Nanobody mutations against a Fic protein

The target is the cell filamentation protein Fic from the Terrabacteria group.

Target sequence: MYEVITKLKKELDDRRPLNQNVVKNLRETIRVLWTYHSNAIEGNTLSLVETKIVLEEGITIGGTTLREHFEIINHAEAIDYIEDIVNRDIELSESVLKDIHRLILRNIDVSNAGKYRNIDVYIQGSQHIPPQPFLVEPQMQDLFLWYSQNKGSIHPVELAAKFHFKFVYIHPFIDGNGRTARLLMNLILMKGGYPPAILKSDSEQRVKYYKALEKASVDNNIEDFVQFVVDNVEDSLRMYLRVARPK

Starting nanobody, numbered sequentially along the chain: EVQLVESGGGVVQPGRSLRLSCAASGFTFSYYIMHWVRQAPGKGLEWIGNIYTVGITFYNPSLKSLVTISRDDSTNTLYLQMNSLRAEDTAIYYCARRGYGAGSGNILLVLDSWGKGTLVTVSS

A model of the two together, with the target as the first chain:
Amino acid sequence: MYEVITKLKKELDDRRPLNQNVVKNLRETIRVLWTYHSNAIEGNTLSLVETKIVLEEGITIGGTTLREHFEIINHAEAIDYIEDIVNRDIELSESVLKDIHRLILRNIDVSNAGKYRNIDVYIQGSQHIPPQPFLVEPQMQDLFLWYSQNKGSIHPVELAAKFHFKFVYIHPFIDGNGRTARLLMNLILMKGGYPPAILKSDSEQRVKYYKALEKASVDNNIEDFVQFVVDNVEDSLRMYLRVARPK
Amino acid sequence: EVQLVESGGGVVQPGRSLRLSCAASGFTFSYYIMHWVRQAPGKGLEWIGNIYTVGITFYNPSLKSLVTISRDDSTNTLYLQMNSLRAEDTAIYYCARRGYGAGSGNILLVLDSWGKGTLVTVSS
Repeated sequence: MYEVITKLKKELDDRRPLNQNVVKNLRETIRVLWTYHSNAIEGNTLSLVETKIVLEEGITIGGTTLREHFEIINHAEAIDYIEDIVNRDIELSESVLKDIHRLILRNIDVSNAGKYRNIDVYIQGSQHIPPQPFLVEPQMQDLFLWYSQNKGSIHPVELAAKFHFKFVYIHPFIDGNGRTARLLMNLILMKGGYPPAILKSDSEQRVKYYKALEKASVDNNIEDFVQFVVDNVEDSLRMYLRVARPK
Repeated sequence: EVQLVESGGGVVQPGRSLRLSCAASGFTFSYYIMHWVRQAPGKGLEWIGNIYTVGITFYNPSLKSLVTISRDDSTNTLYLQMNSLRAEDTAIYYCARRGYGAGSGNILLVLDSWGKGTLVTVSS
């Protein structure tokens, strides 16, 4: 399952240090793509081009809501935060998770930003019912215990995929769980030396993503979701290798 | 036009505290990650720290216990609180803005607007 991506990561590592202009251009491209796709999965209507314009020029796009613009801007700031966490070798913690969520909901829902829900919630289109509110805090603590026990012993991509699933299974926030989960997954990937994976928002990929999560929740079988993440990590690795010169 | 104007510098005695201010104009201050950077006489630039739009801060580990960065988006003002000042804290202190989309990295590459700086001299 991980043989191909482990080999591709080794190839990328062997080409380090990468040219700084190549790294900068790739980071800019990935920042736009990641922000666009992650928000589009959640129903944001800005196109890829419009997302690029908002992120590069800081202007609003006519025909879209103010909330949708904040979703774009906030996600990009959360990416910057994740990069700072990785570059300073700061450990993923419950505090870091809540900080990401505060960034995601800035100017959208200040009263709930970074705060676990105190009401029951449903996941639209899913048979899974998230835990009752009084269980959220202890289950989140169990998630971070699992993370600390398994980081360094399982493959970083498996760790990231399982963390994403376990997080959305708990669904600890009123809103922003999907975007937060994808940001946390990529934080774990990047700490493991992998490039961020961009889960695509086109209808085929979105259906595959949600079906894999539903199978994990309902049938207790995470294999399709792990494979889905592996496939997207492979795509990201191949994107990096195309612009990195072989020695 | 983007403007960043630092103030609050001057001569202070060792062991004292000082608060620097940075007045921002010409851009939507609340959308930007802001930084403080200093340069001691004859030395290179030293990054002090940054502050995100929701008040999350990162600091240079060597300065973490000595400084606090805050922001007031209602007045477009960035602050640097410095405590227990030492002679080695003598420097020009700059307010700077992280460029939109610049990410993290080298401060000369990611900070797109700089103030002119304010001089702090720590001397008995």

All structures and binding changes here come from a prediction model, and none is a lab measurement.

1. The first trial makes Ile33→Tyr + Tyr52→Arg in the nanobody. Ile33 in CDR1 rests on target Glu77, while Tyr52 in CDR2 lies against target Glu77, Asp80 and Tyr81 and hydrogen-bonds to Asp84. The variant is a poorer predicted binder, so the start remains the running best. The model cannot place it reliably. Losing Tyr52's contacts may outweigh any attraction between arginine and the acidic helix, but neither mutation is isolated.

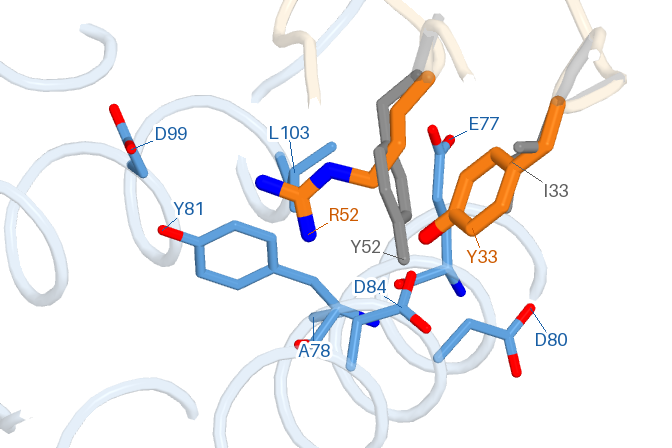
Ile33→Tyr + Tyr52→Arg overlaid on the earlier pose near target Glu77, Asp80, Tyr81 and Asp84, with old side chains gray, new ones orange and target residues blue. These views use one predicted model apiece and draw its polar contacts as dashes; the text follows the consensus of the predictions, so the two can differ.

2. Ile56→Glu + Tyr100→Asn replaces a CDR2 residue touching target Tyr81, Asp99 and Leu103, and a CDR3 residue touching target Leu55 and Ile73. Predicted affinity falls. No dependable pose emerges, though both mutations plausibly give up hydrophobic contact, and target Asp99 could repel the glutamate.

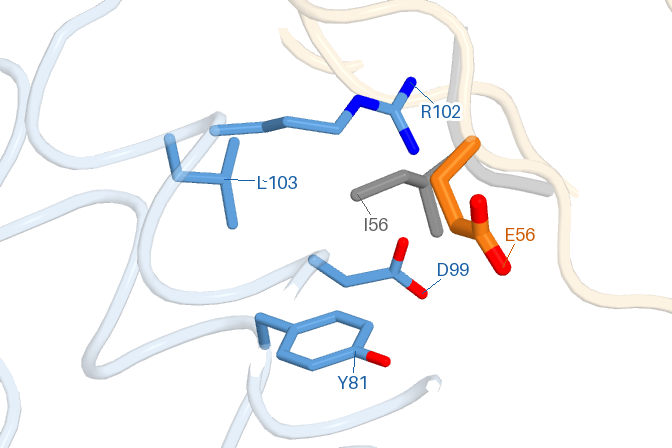
Ile56→Glu overlaid on the earlier pose near target Tyr81, Asp99 and Leu103.

3. Gly101→Phe + Gly105→Ser changes two CDR3 glycines, the first grazing target Arg31 and the second without a steady partner. The pair comes out ahead in the prediction and becomes the running best. Phe101 brushes target Lys24, Glu28 and Arg31, and Ser105 brushes target Asn87. Binder Tyr31 gains contact with target Ile73, while binder Ser104 loses its hydrogen bonds. These light contacts explain little, though replacing glycines may stiffen the loop.

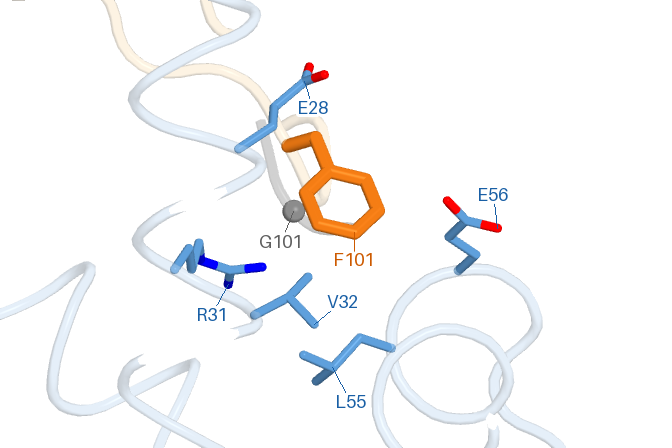
Gly101→Phe near target Glu28, Arg31 and Leu55.

4. In Ile33→Lys + Phe58→Ser, the isoleucine sits against target Glu77 and Asp80, and the CDR2 phenylalanine against target Tyr81, Asp84, Ile85, Arg88 and Ile90. By the model, the variant is far less likely to bind. Its placement is uncertain. Removing such a well-surrounded ring is a likely cost, and the lysine may add to it.

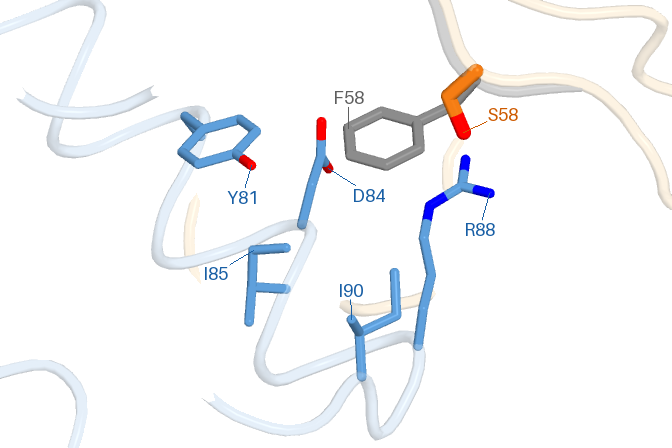
Phe58→Ser overlaid on the earlier pose near target Tyr81, Ile85, Arg88 and Ile90.

5. Ile56→Val + Ser104→Pro alters the contact with target Tyr81, Asp99 and Leu103, along with a CDR3 serine that skims target Gln20 and Asn87. Predicted affinity falls sharply, leaving no trustworthy pose. Proline may distort the loop, or valine may be too short to reach its partners.

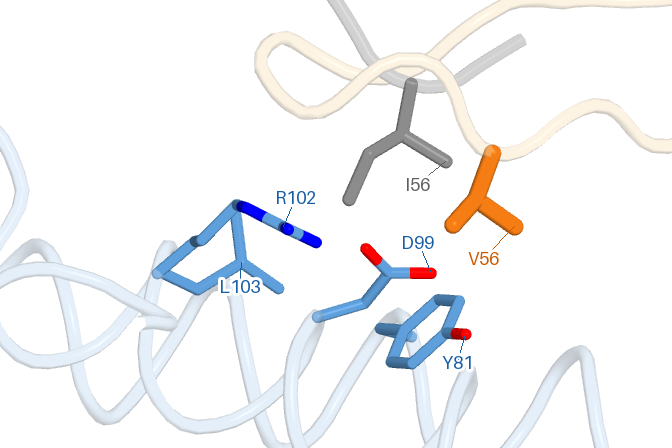
Ile56→Val beside target Tyr81, Asp99 and Leu103.

6. Ile33→Glu alone changes the side chain resting on target Glu77 and Asp80. It comes out behind in the prediction. The new carboxylate lies near target Asp80 and Asp84, so charge repulsion is the likely cause. Binder Arg98 gains a salt bridge to target Asp80, but binder Tyr52 loses contact with target Leu103 and its hydrogen bond to the Tyr81 backbone.

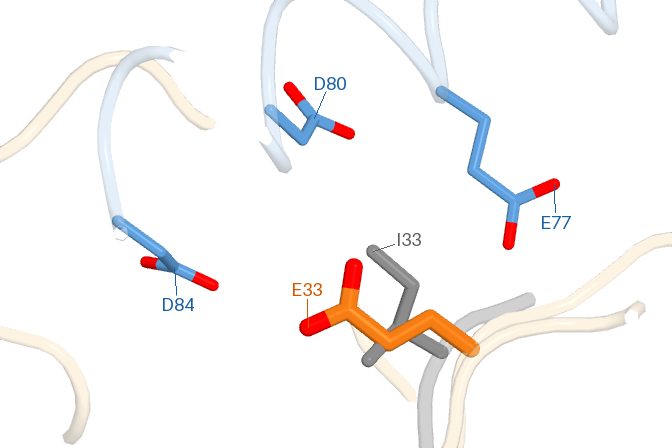
Ile33→Glu with target Glu77, Asp80 and Asp84.

7. Phe101→Asn replaces the ring that lightly touches target Lys24, Glu28 and Arg31. The result is a poorer predicted binder. Asparagine makes similarly faint contact with target Glu28, Arg31 and Glu56. This suggests that the ring is useful, although the contacts do not show why.

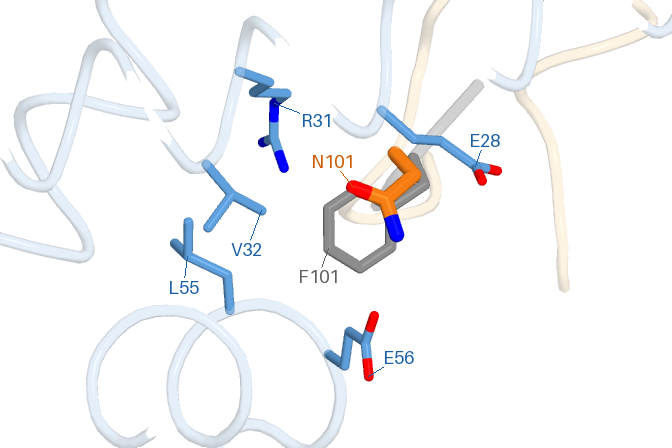
Phe101→Asn near target Glu28, Arg31 and Glu56.

8. Val54→Tyr changes a CDR2 residue nestled against target Arg102, Leu103 and Arg106. The mutation is predicted to destabilize the complex greatly. The model finds no convincing arrangement, perhaps because a site that fits valine has no room for an aromatic ring.

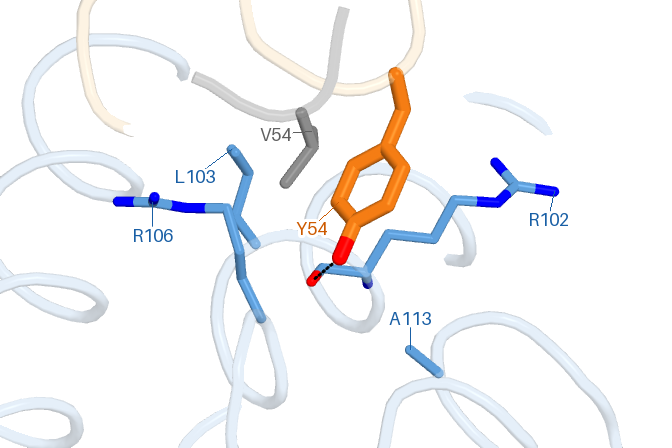
Val54→Tyr among target Arg102, Leu103 and Arg106.

9. Phe58→Asn exchanges only the ring lying on target Tyr81, Asp84, Ile85, Arg88 and Ile90. The variant comes out far behind in the prediction and cannot be placed with confidence. A small polar side chain probably cannot cover this largely hydrophobic patch, which also fits the serine result in trial 4.

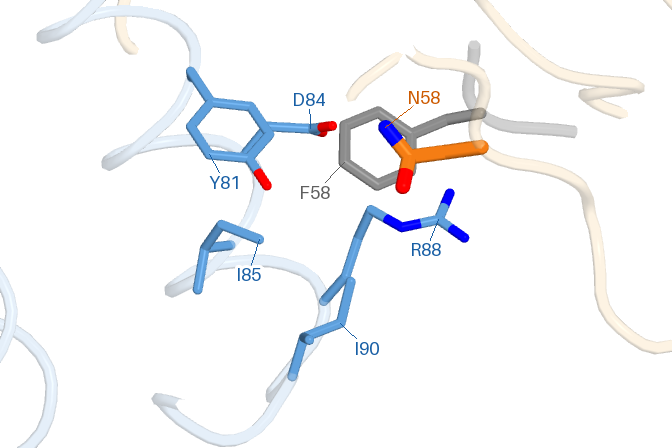
Phe58→Asn with target Tyr81, Ile85, Arg88 and Ile90.

10. Ile56→Tyr + Tyr100→Asp replaces the isoleucine on target Tyr81, Asp99 and Leu103, and a tyrosine that now just grazes target Arg31 and Glu56. Predicted affinity drops steeply. With no reliable pose, crowding at binder position 56 and charge repulsion at position 100 both remain possible causes.

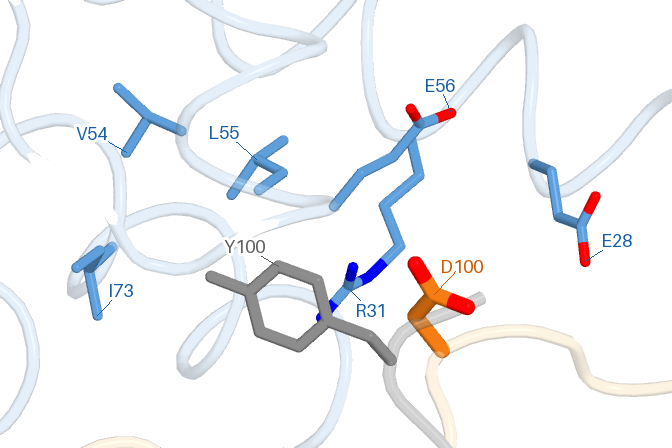
Tyr100→Asp overlaid on the earlier pose near target Arg31, Leu55 and Glu56.

11. Ile33→Asn + Leu109→Tyr changes the contact with target Glu77 and Asp80, plus a CDR3 leucine that scarcely reaches target Gln20. The model rates this variant much less likely to bind and settles on no clear pose. The result fits a preference for isoleucine at position 33, but the tyrosine could also be responsible.

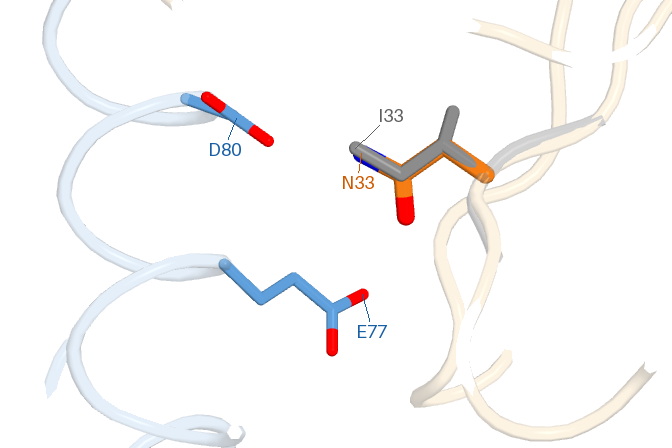
Ile33→Asn overlaid on the earlier pose beside target Glu77 and Asp80.

12. Tyr100→Phe + Gly103→Ser alters two lightly engaged CDR3 residues, the tyrosine near target Arg31 and Glu56 and the glycine near target Val23 and Arg27. Predicted affinity rises sharply, making this the running best. Phe100 lies against target Leu55, Gly58 and Ile73, and its backbone hydrogen-bonds to Arg31. Ser103 hydrogen-bonds to target Arg27 and, through its backbone, to Glu28. Binder Phe101 reaches target Lys52, and binder Arg98 shifts its salt bridge from target Asp84 to Asp80. Dropping the hydroxyl may suit the nonpolar patch while serine anchors the loop, but the credit cannot be divided.

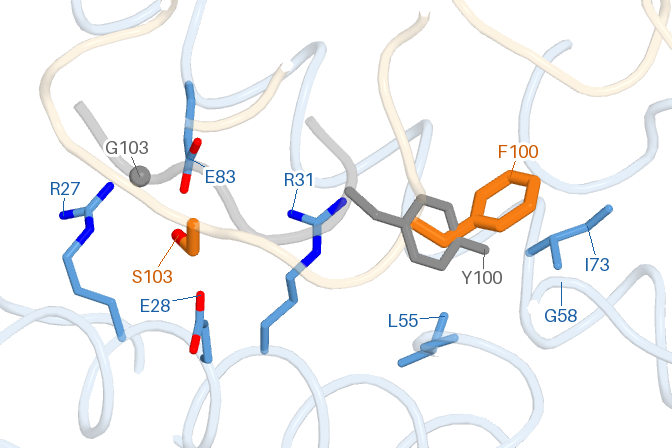
Tyr100→Phe + Gly103→Ser with target Arg27, Glu28, Arg31, Leu55 and Ile73.

13. Phe100→Leu swaps the ring on target Leu55, Gly58 and Ile73 for a branched side chain. It is a better predicted binder and takes over as the running best. Leucine keeps target Leu55, Ile73 and the backbone bond to Arg31, while binder Arg98 settles against target Asp80. The smaller hydrophobe may fit more comfortably, though the contacts change little.

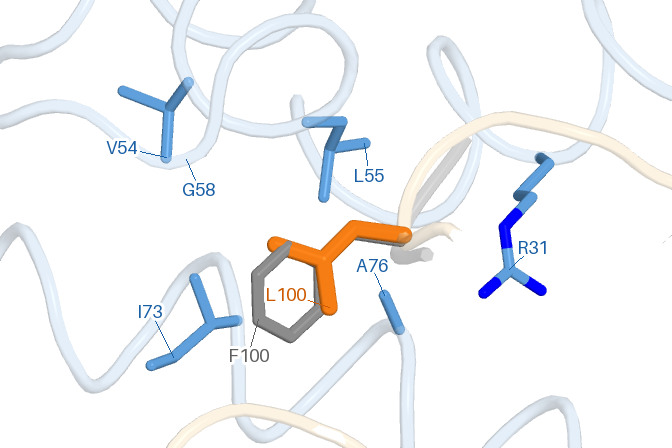
Phe100→Leu beside target Arg31, Leu55 and Ile73.

14. Tyr59→Glu + Phe101→Glu changes a CDR2 residue whose backbone bonds to target Arg88, and a ring now seated among target Glu28, Val32, Lys52, Leu55 and Glu56. The pair comes out far behind in the prediction. Glu59 keeps the backbone bond. Glu101 forms a salt bridge with target Lys52 but sits close to Glu28 and Glu56, and binder Ser103 loses its hydrogen bonds. Repulsion at position 101 is plausible, although a cost at position 59 cannot be excluded.

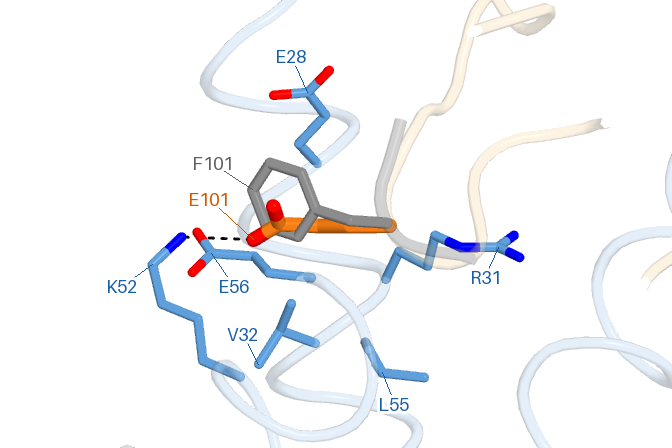
Phe101→Glu among target Glu28, Lys52, Leu55 and Glu56.

15. Thr53→Trp replaces a CDR2 threonine that touches and hydrogen-bonds to target Glu77 and Arg106. It is predicted to destabilize the complex severely, and no credible pose remains. Tryptophan lacks the bridging hydroxyl and is probably too bulky here.

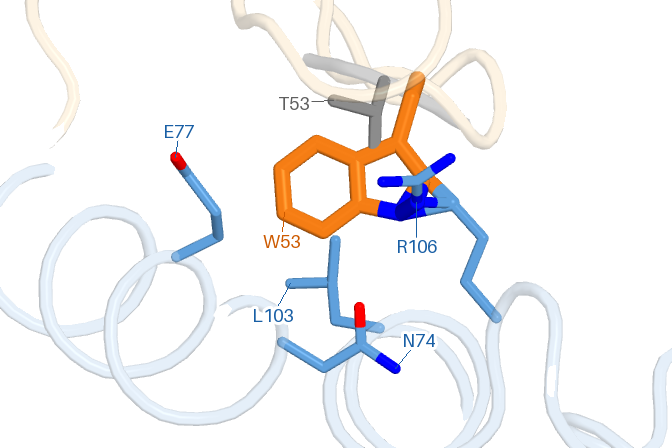
Thr53→Trp near target Glu77 and Arg106.

16. Leu100→Arg + Ala102→Ser changes the leucine on target Leu55 and Ile73, and a CDR3 alanine skimming target Lys24, Glu28 and Arg31. This is a much poorer predicted binder. Arg100 keeps target Leu55 but loses Ile73 and the bond to Arg31, while Ser102 makes only glancing contacts. Binder Phe101 also loses its backbone bond to target Leu55. A charge on the nonpolar patch may unseat the loop, though the serine could contribute.

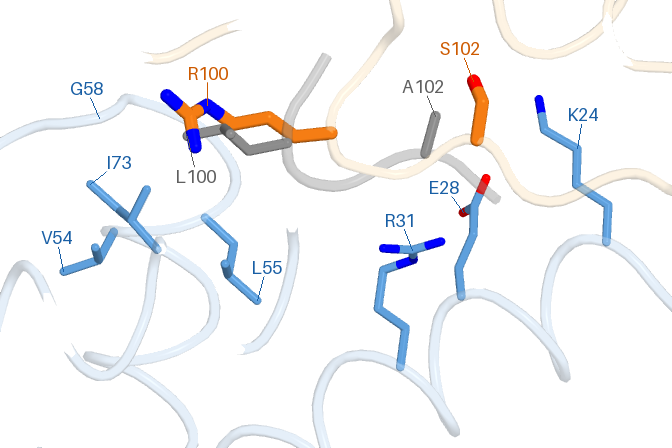
Leu100→Arg + Ala102→Ser near target Glu28, Arg31, Leu55 and Ile73.

The best design overall comes from trial 13. It carries Tyr100→Leu + Gly101→Phe + Gly103→Ser + Gly105→Ser and is a far better predicted binder than the start, with a confidently modelled interface.

Final sequence: EVQLVESGGGVVQPGRSLRLSCAASGFTFSYYIMHWVRQAPGKGLEWIGNIYTVGITFYNPSLKSLVTISRDDSTNTLYLQMNSLRAEDTAIYYCARRGLFASSSNILLVLDSWGKGTLVTVSS

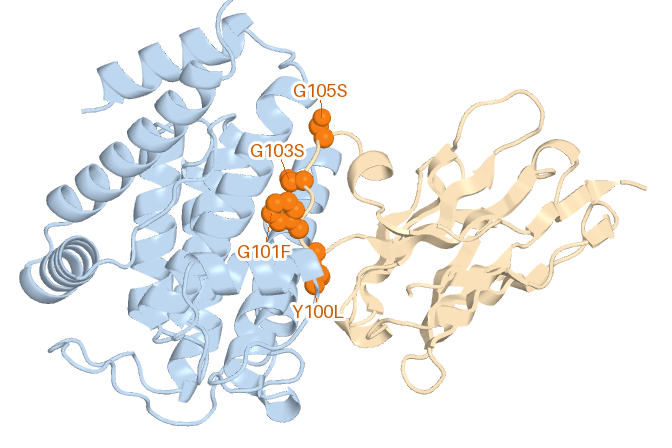
The final complex, with the target pale blue, the binder pale orange and side chains that differ from the start as orange spheres.

Against this target, the predictions favor keeping the CDR1 and CDR2 contacts. That means an aromatic Phe58 over target Tyr81, Ile85 and Ile90, a small hydrogen-bonding Thr53 between target Glu77 and Arg106, a compact Val54, and an uncharged Ile33 beside the acidic helix. Binder Tyr52 and Ile56 also look worth keeping, although they change only in paired mutations.

In CDR3, the predictions favor leucine at 100 against target Leu55 and Ile73, and phenylalanine at 101. With less direct evidence, they also favor serine at 103 for bonds to target Arg27 and Glu28. They disfavor large rings at binder positions 53 and 54, small polar residues at 58 and an acid at 33, and the paired trials caution against a charge at 100 or an acid at 101.